# Editing a nanobody against a SiaC family protein

The nanobody covered a mostly helical surface of its target, where aromatic and aliphatic side chains lay among charged ones. The target was a SiaC family regulatory phosphoprotein domain-containing protein from the Bacteroidota/Chlorobiota group, and the sequence used may represent one domain of it.

Target sequence: MENLIIEGVKSTYFTPQVIFNAETGECSITGESYLEDTWDFYRPILGWLKQYAEEVKNPVTFTFDLTYYNTSSSKCFLDIVKQLKEYQDAGGSVVINWKHPEDDDDIREEAEDYKNFLNIDINIISY

Starting nanobody: QVQLVESGGGLVQPGGSLRLSCAASGFTSSLYDAGWYRQAPGKQRELVARFFPWRPSTYADSVKGRFTISGDNAKNTVYLQMNSLKPEDTAVYYCNADQGFGDGFDDDYEYWGQGTQVTVSS

Co-folded model of the target and the binder:
Amino acid sequence: MENLIIEGVKSTYFTPQVIFNAETGECSITGESYLEDTWDFYRPILGWLKQYAEEVKNPVTFTFDLTYYNTSSSKCFLDIVKQLKEYQDAGGSVVINWKHPEDDDDIREEAEDYKNFLNIDINIISY
Amino acid sequence: QVQLVESGGGLVQPGGSLRLSCAASGFTSSLYDAGWYRQAPGKQRELVARFFPWRPSTYADSVKGRFTISGDNAKNTVYLQMNSLKPEDTAVYYCNADQGFGDGFDDDYEYWGQGTQVTVSS
């Protein structure tokens, strides 16, 4: 399957940079996420992960590297983590990294909430 | 077919209490959030409270300390306990739920109930 590469946009709305490598299983979402139609933006991202889990079945390392996002984006992140949990439960190898600025407790706490709610390990990385 | 059914509205005196219920059926995802909005005549619809299963609920400033939202996952139901009601709380209260992507990637992810009238009048 092909890589998923989406360049970030910084305008009246923000979309993160998306880099999913089908050969290595290294996946990242970087930057800011604030947009009107978040479901349309994140639908192909979830579709790619589903296809990878069904067809390629290799280890996935997924990194969230975000500095700002709205509530609808955070729900899409939760759906991504839920889908990764489902892959792990089906026998897949999954590593989730969540990076946050050292002084941003709200971003850190979001990852803690995902861990507790979905019962999945997330490597929380302060920088 | 997703349905949201609201109940619990009515007429109450100032200082009284009401409990709204929103029962959800037909969702394909166990990962949804839901809440209440209200619309008074001649005004825009506004958020009252929203329940999230994974993080703390949010409230409009005008209802903090008086209203409490809660969820019952076993019944797929979200409740709004409204205490110390004021005439300003008079509105149609609408339930809204967002199921996310579910098991499929279909278009519909957000749903609204039909509304229930709350009237606070002396």

Residues are numbered sequentially along each chain, without an antibody numbering scheme. Every structure and binding outcome here came from computation, and none was measured experimentally. In each round, a script edited the best design so far, called the template.

## Round 1: F101L + Y109A

In the binder's CDR3, Phe101 lay against target Trp39, Tyr42, Arg43, Leu46 and Asp79, while Tyr109 also touched Trp39. The calculation disfavored the pair. No reliable pose emerged, so lost aromatic packing around Trp39 was only a possible cause.

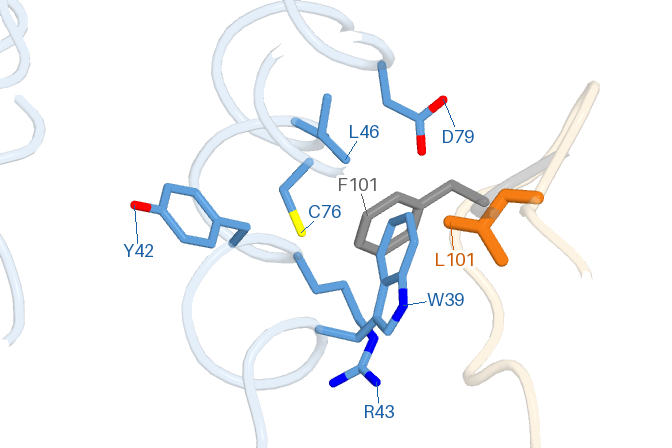
F101L beside target Trp39, Tyr42, Arg43 and Leu46, with the old side chain gray, the new one orange and target residues blue. These views use one predicted model apiece and draw its polar contacts as dashes; some don't hold up in repeat predictions, and the text doesn't count them.

## Round 2: W54F + R55V

Trp54 of CDR2 contacted target Lys75, Leu78, Tyr114 and Phe117. Its neighbor Arg55 hydrogen-bonded to target Thr71 and formed a salt bridge with Glu110. The variant ranked far lower and could not be placed confidently. A smaller ring and a missing positive charge may both have weakened this loop's hold.

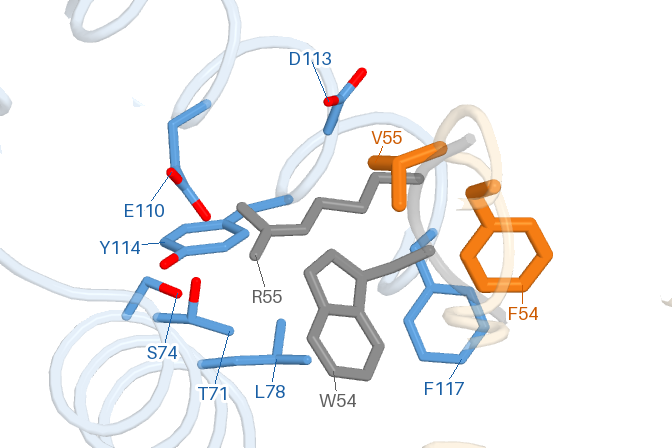
W54F + R55V laid onto the template's pose, near target Glu110, Tyr114 and Phe117.

## Round 3: F101I + F105G

Binder Phe101 covered the patch around target Trp39, and Phe105 rested on target Leu46 and Lys50. Replacing both brought a large predicted loss. The resulting pose was uncertain, but the edits removed two rings, and glycine may also have loosened CDR3.

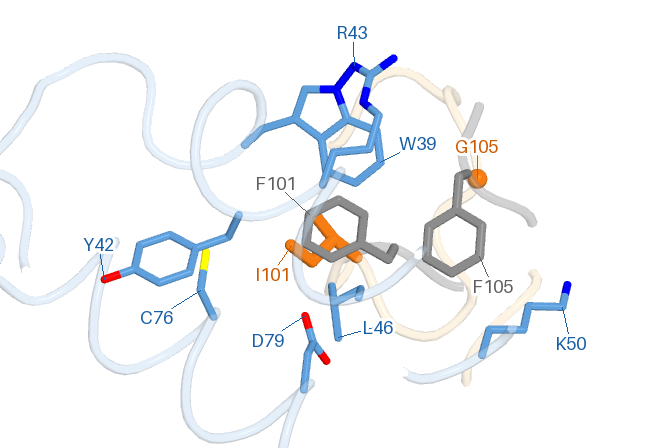
F101I + F105G with target Trp39, Leu46, Lys50 and Asp79.

## Round 4: F52H + D98Q

Phe52 in CDR2 touched target Thr71, while Asp98 in CDR3 held target Lys75 through a salt bridge and a backbone hydrogen bond. This design underperformed badly in silico, with no dependable pose. Glutamine can form hydrogen bonds but carries no charge, so losing the ion pair plausibly contributed.

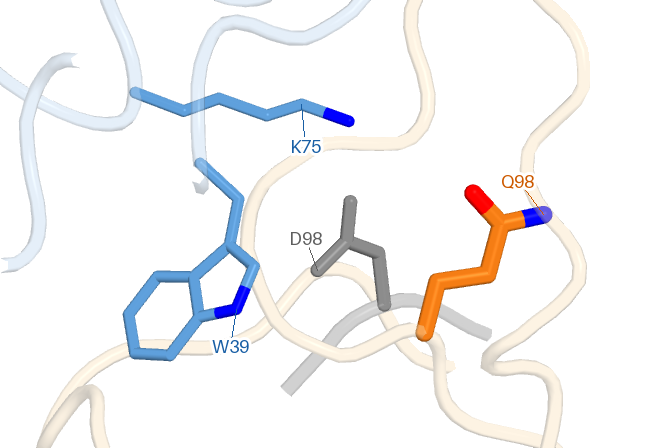
D98Q near target Trp39 and Lys75.

## Round 5: P53I + F101A

Pro53 of CDR2 sat against target Phe117, and binder Phe101 spanned target Trp39, Tyr42, Arg43, Leu46 and Asp79. The pair was favored by the calculation and became the template.

The pose shifted. Ile53 kept the Phe117 contact, while Ala101 touched Trp39 and made a backbone hydrogen bond to Asp79. In CDR1, Leu31 left target Leu78, Lys82 and Phe117, and Tyr32 settled against target Lys75 and Leu78, hydrogen-bonding to Asp79. The small alanine may have allowed this reseating, although neither edit was tested alone.

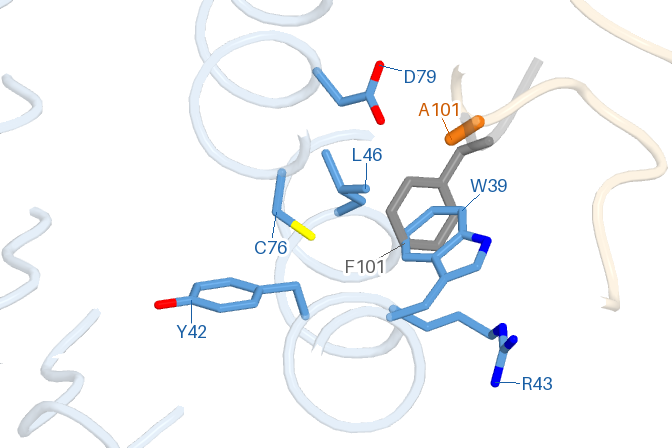
F101A among target Trp39, Tyr42, Leu46 and Asp79.

## Round 6: Y32T + D33Q

In CDR1, Tyr32 contacted target Lys75, Leu78 and Asp79, and Asp33 formed a salt bridge with Lys75. These edits were expected to reduce affinity sharply. No trustworthy pose was found. Threonine was probably too short to replace the tyrosine's packing and hydrogen bond, though the effect of D33Q could not be separated.

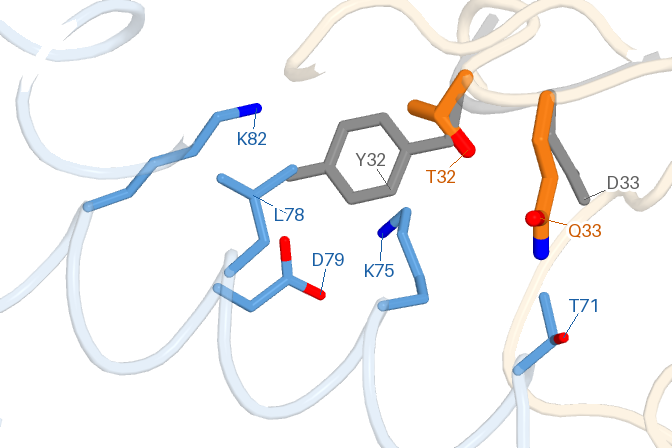
Y32T + D33Q facing target Lys75, Leu78 and Asp79.

## Round 7: Y32E + A101V

Binder Tyr32 lay on target Lys75 and Leu78, and binder Ala101 on target Trp39, with both hydrogen-bonded to Asp79. The result ranked lower than the template.

In a shifted pose, Glu32 formed salt bridges with target Lys75 and Lys82 but sat close to the negative Asp79. Val101 kept the backbone bond and added packing against target Leu46 and Asp79, while binder Asp33 and Asp98 lost their bridges to Lys75. Repulsion and the displaced ion pairs may have outweighed the new contacts.

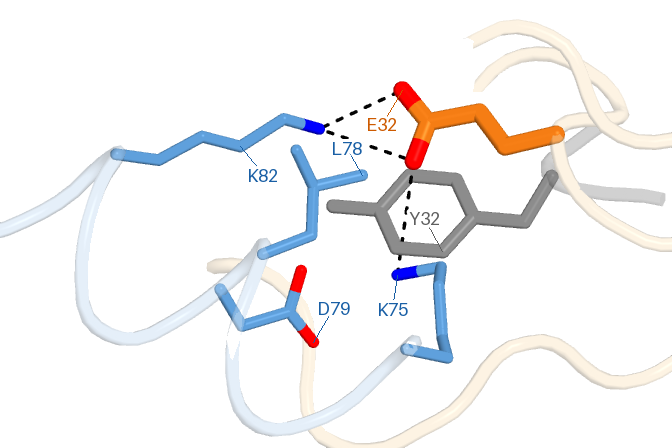
Y32E beside target Lys75, Asp79 and Lys82.

## Round 8: F52W + F105W

Binder Phe52 only grazed target Thr71, and Phe105 had similarly faint contact with target Trp39 and Arg43. Enlarging both rings was strongly disfavored by the calculation. The variant lacked a reliable pose, and such slight original contacts did not explain the loss.

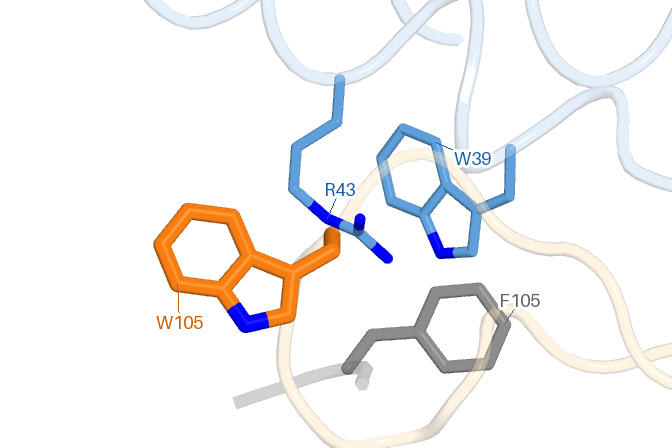
F105W superimposed on the template's pose, with target Trp39 and Arg43.

## Round 9: R50P + F105L

Arg50 of CDR2 had no consistent target contact, while binder Phe105 brushed target Trp39 and Arg43. A large predicted loss followed, and the binding orientation was unresolved. Contacts offered little explanation, but proline restricts the backbone and might have distorted the base of CDR2.

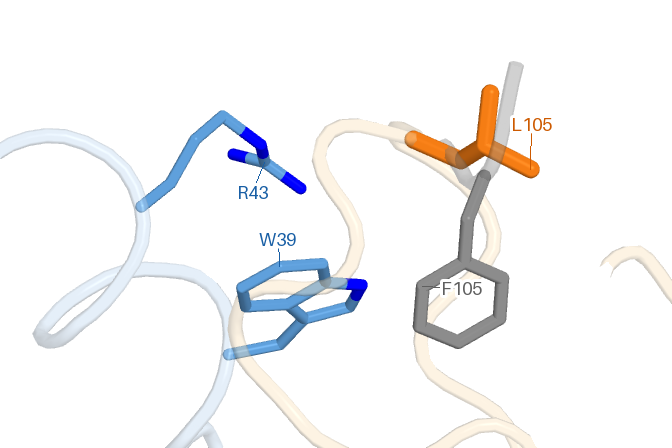
F105L laid onto the template's pose, beside target Trp39 and Arg43.

## Round 10: D98K + F105D

In CDR3, Asp98 paired with target Lys75, and Phe105 lay at the margin of target Trp39 and Arg43. The design ranked far below the template and yielded no convincing pose. Reversing the charge at position 98 probably turned attraction to Lys75 into repulsion, although F105D may also have mattered.

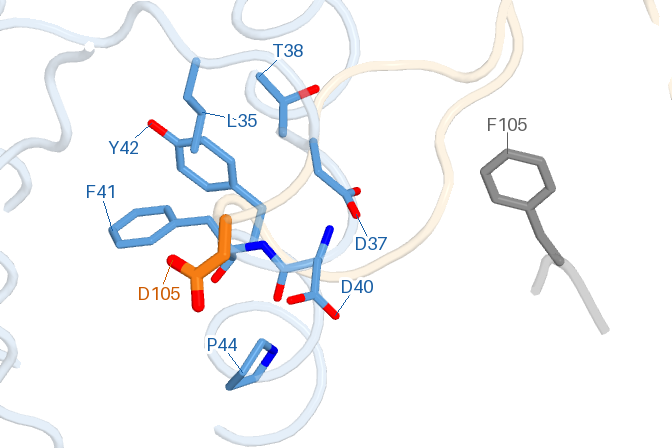
F105D overlaid on the template's pose, with target Asp37, Thr38, Asp40 and Phe41.

## Round 11: I53R + D98N

Binder Ile53 made a nonpolar contact with target Phe117, and binder Asp98 bridged to target Lys75. In silico, the variant underperformed by a wide margin. Its pose was uncertain, but adding charge at a hydrophobic contact and removing it from an ion pair were both plausible costs.

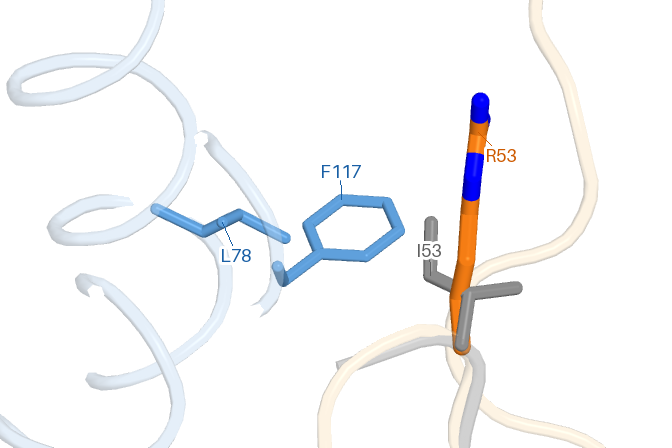
I53R placed on the template's pose, near target Leu78 and Phe117.

## Round 12: D33I + D98E

Asp33 in CDR1 and Asp98 in CDR3 each formed a salt bridge with target Lys75. The edits were expected to enhance affinity, and both were carried forward.

Ile33 now packed against Lys75, while Glu98 kept the salt bridge and added packing of its own. Binder Phe105 also gained contacts with target Leu46, Lys50 and Gln83. Lysine has a hydrocarbon stem and a charged tip, so one nonpolar partner and one longer acid may have suited it better than two short acids.

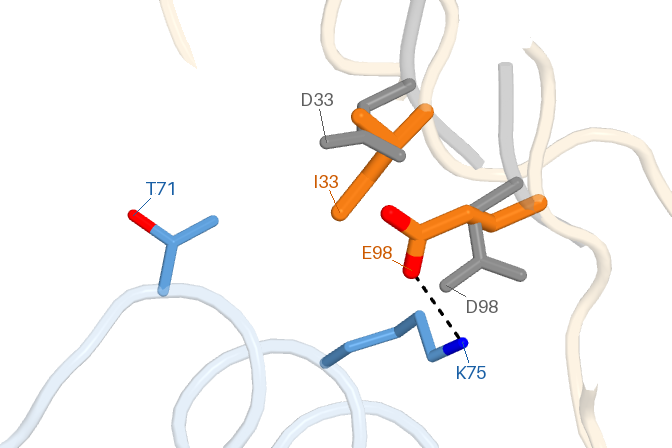
D33I + D98E with target Thr71 and Lys75.

## Round 13: E98D + A101F

Binder Glu98 lay along target Lys75 and paired with its charge. Binder Ala101 touched target Trp39 and Asp79, with a backbone hydrogen bond to the latter. Restoring the starting residues produced a predicted loss.

The pose moved, and Asp98 retained only the salt bridge. Phe101 touched Trp39 without the Asp79 bond, while binder Phe105 lost target Trp39, Leu46 and Lys50. The bulky ring at 101 may have held the loop away from Asp79.

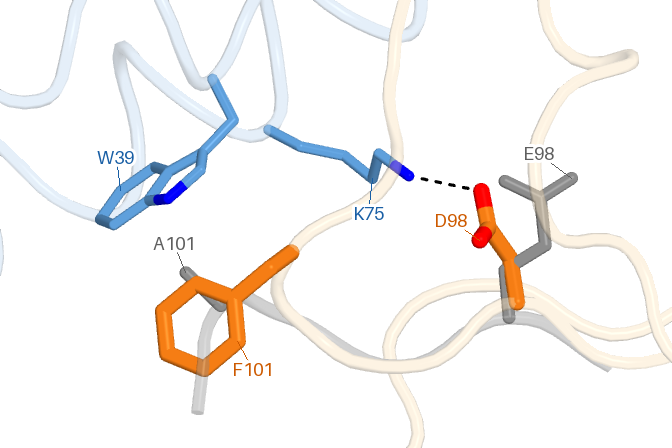
E98D + A101F near target Trp39 and Lys75, with the old binder laid onto the new pose.

## Round 14: F105Y + D107S

In CDR3, Phe105 contacted target Trp39, Leu46, Lys50 and Gln83, and Asp107 formed a salt bridge with target Arg43. This variant outperformed the template in silico and replaced it.

Tyr105 only skimmed Trp39, but Ser107 made a backbone hydrogen bond to target Lys75. Binder Asp106 came against Trp39, and Asp108 exchanged its Lys75 salt bridge for packing against target Thr38 and a hydrogen bond to that residue's backbone. The gain seemed to come from rearranged CDR3 contacts and could not be assigned to either edit.

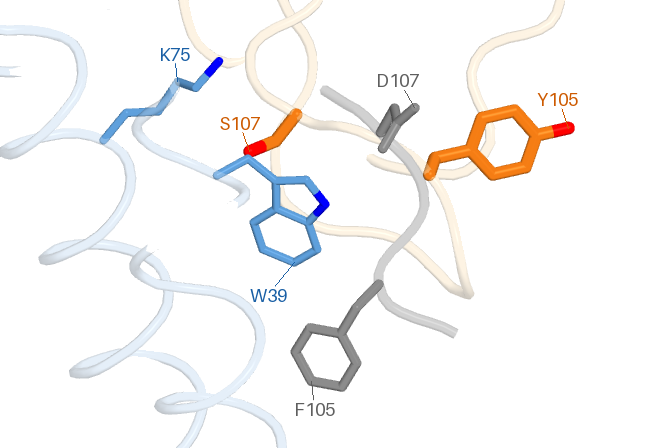
F105Y + D107S near target Trp39 and Lys75, with the old binder overlaid on the new pose.

## Round 15: G100K + D108Q

Binder Gly100 scarcely reached target Asp79, whereas Asp108 lay against target Thr38 and Trp39 and hydrogen-bonded to their backbone. The calculation strongly disfavored the edits.

In an altered pose, Lys100 bridged to target Asp37 and touched Trp39, but approached the target's positive Arg43. Gln108 made no stable contact, binder Tyr32 lost Asp79, and Glu98 lost its bridge to target Lys75. One new ion pair apparently could not repay these losses.

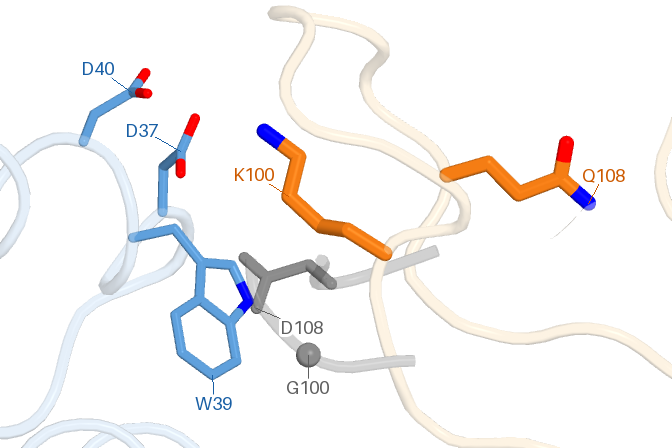
G100K + D108Q near target Asp37, Trp39 and Asp40, with the old binder laid onto the new pose.

## Round 16: R50Q + W54F

In CDR2, Arg50 made only glancing contact with target Thr71. Trp54 nestled among target Ser74, Lys75, Leu78, Tyr114 and Phe117 and hydrogen-bonded to Glu110. The pair was expected to reduce affinity greatly, and no reliable pose emerged. Phenylalanine lacks the indole's size and hydrogen bond donor, which could explain why both variants carrying W54F fared poorly, although neither isolated it.

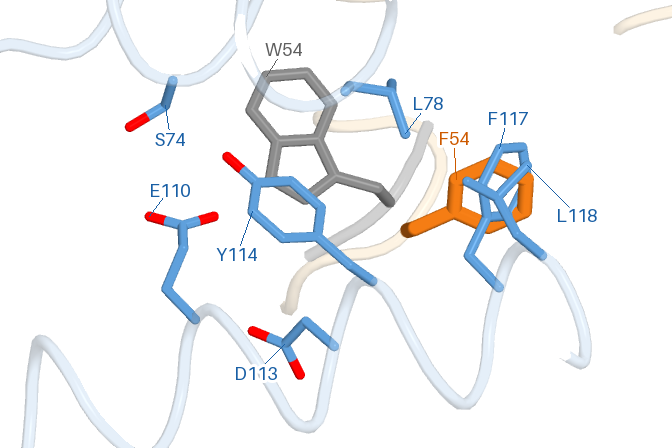
W54F superimposed on the template's pose, among target Leu78, Glu110, Tyr114 and Phe117.

## Round 17: Y32E + D108H

Binder Tyr32 covered target Lys75, Leu78 and Asp79 and hydrogen-bonded to the last, while Asp108 engaged the backbone of target Thr38 and Trp39. The variant ranked far lower.

Glu32 again bridged to target Lys75 and Lys82 while sitting near the like charge of Asp79. His108 touched and hydrogen-bonded to Trp39 but missed Thr38. Binder Arg55, Glu98 and Ala101 lost polar links to target Ser74, Lys75 and Asp79, respectively. As in round 7, Glu32 may have competed with the acid at position 98 for Lys75.

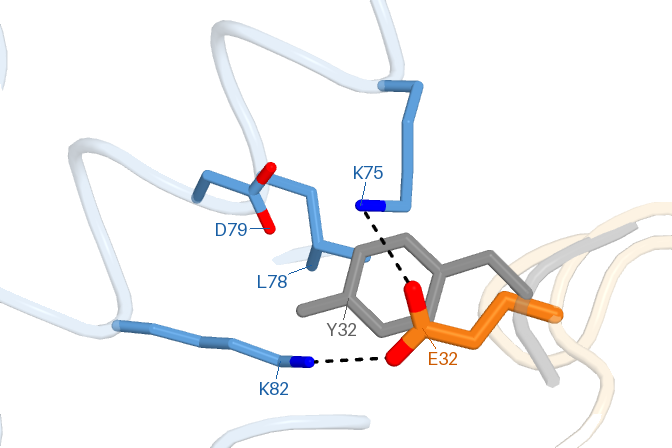
Y32E among target Lys75, Leu78, Asp79 and Lys82.

## The best design and what the predictions favored

The round 14 design was the best overall and ranked far higher than the start. It carried D33I + P53I + D98E + F101A + F105Y + D107S, and its interface was predicted with confidence.

Final nanobody: QVQLVESGGGLVQPGGSLRLSCAASGFTSSLYIAGWYRQAPGKQRELVARFFIWRPSTYADSVKGRFTISGDNAKNTVYLQMNSLKPEDTAVYYCNAEQGAGDGYDSDYEYWGQGTQVTVSS

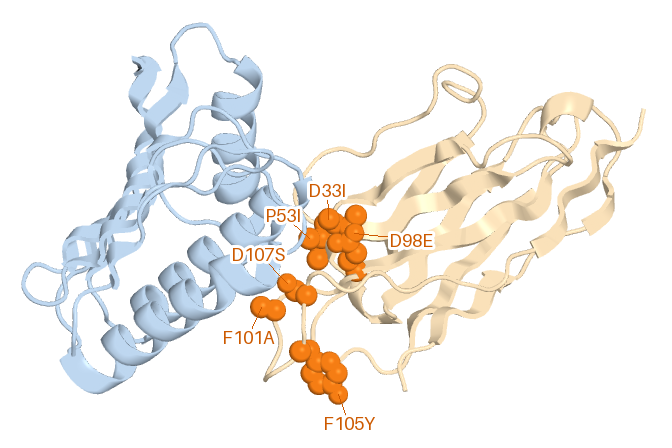
The final complex, with the target pale blue, the binder pale orange and side chains that differ from the start as orange spheres.

The predictions favored surrounding target Lys75 with complementary binder groups: nonpolar Ile33, acidic Glu98, a backbone hydrogen bond involving Ser107, and the ring of Tyr32, which also hydrogen-bonded to target Asp79. In CDR2, they favored hydrophobic Ile53 against target Phe117, the large indole of Trp54 against target Leu78, Tyr114 and Phe117, and positive Arg55 opposite target Glu110. In CDR3, the preferred arrangement put small Ala101 against target Trp39 and Asp79, Asp106 against Trp39, and the hydrogen bond acceptor Asp108 at the target's Thr38 and Trp39 backbone.

Because all edits came in pairs, these preferences remained inferences. The calculations disfavored binders with a neutral or positive residue at 98, threonine or glutamate at 32, a smaller ring at 54, arginine at 53, or renewed bulk at 101. Added salt bridges brought no predicted gain when they came with nearby like charges and the loss of established contacts.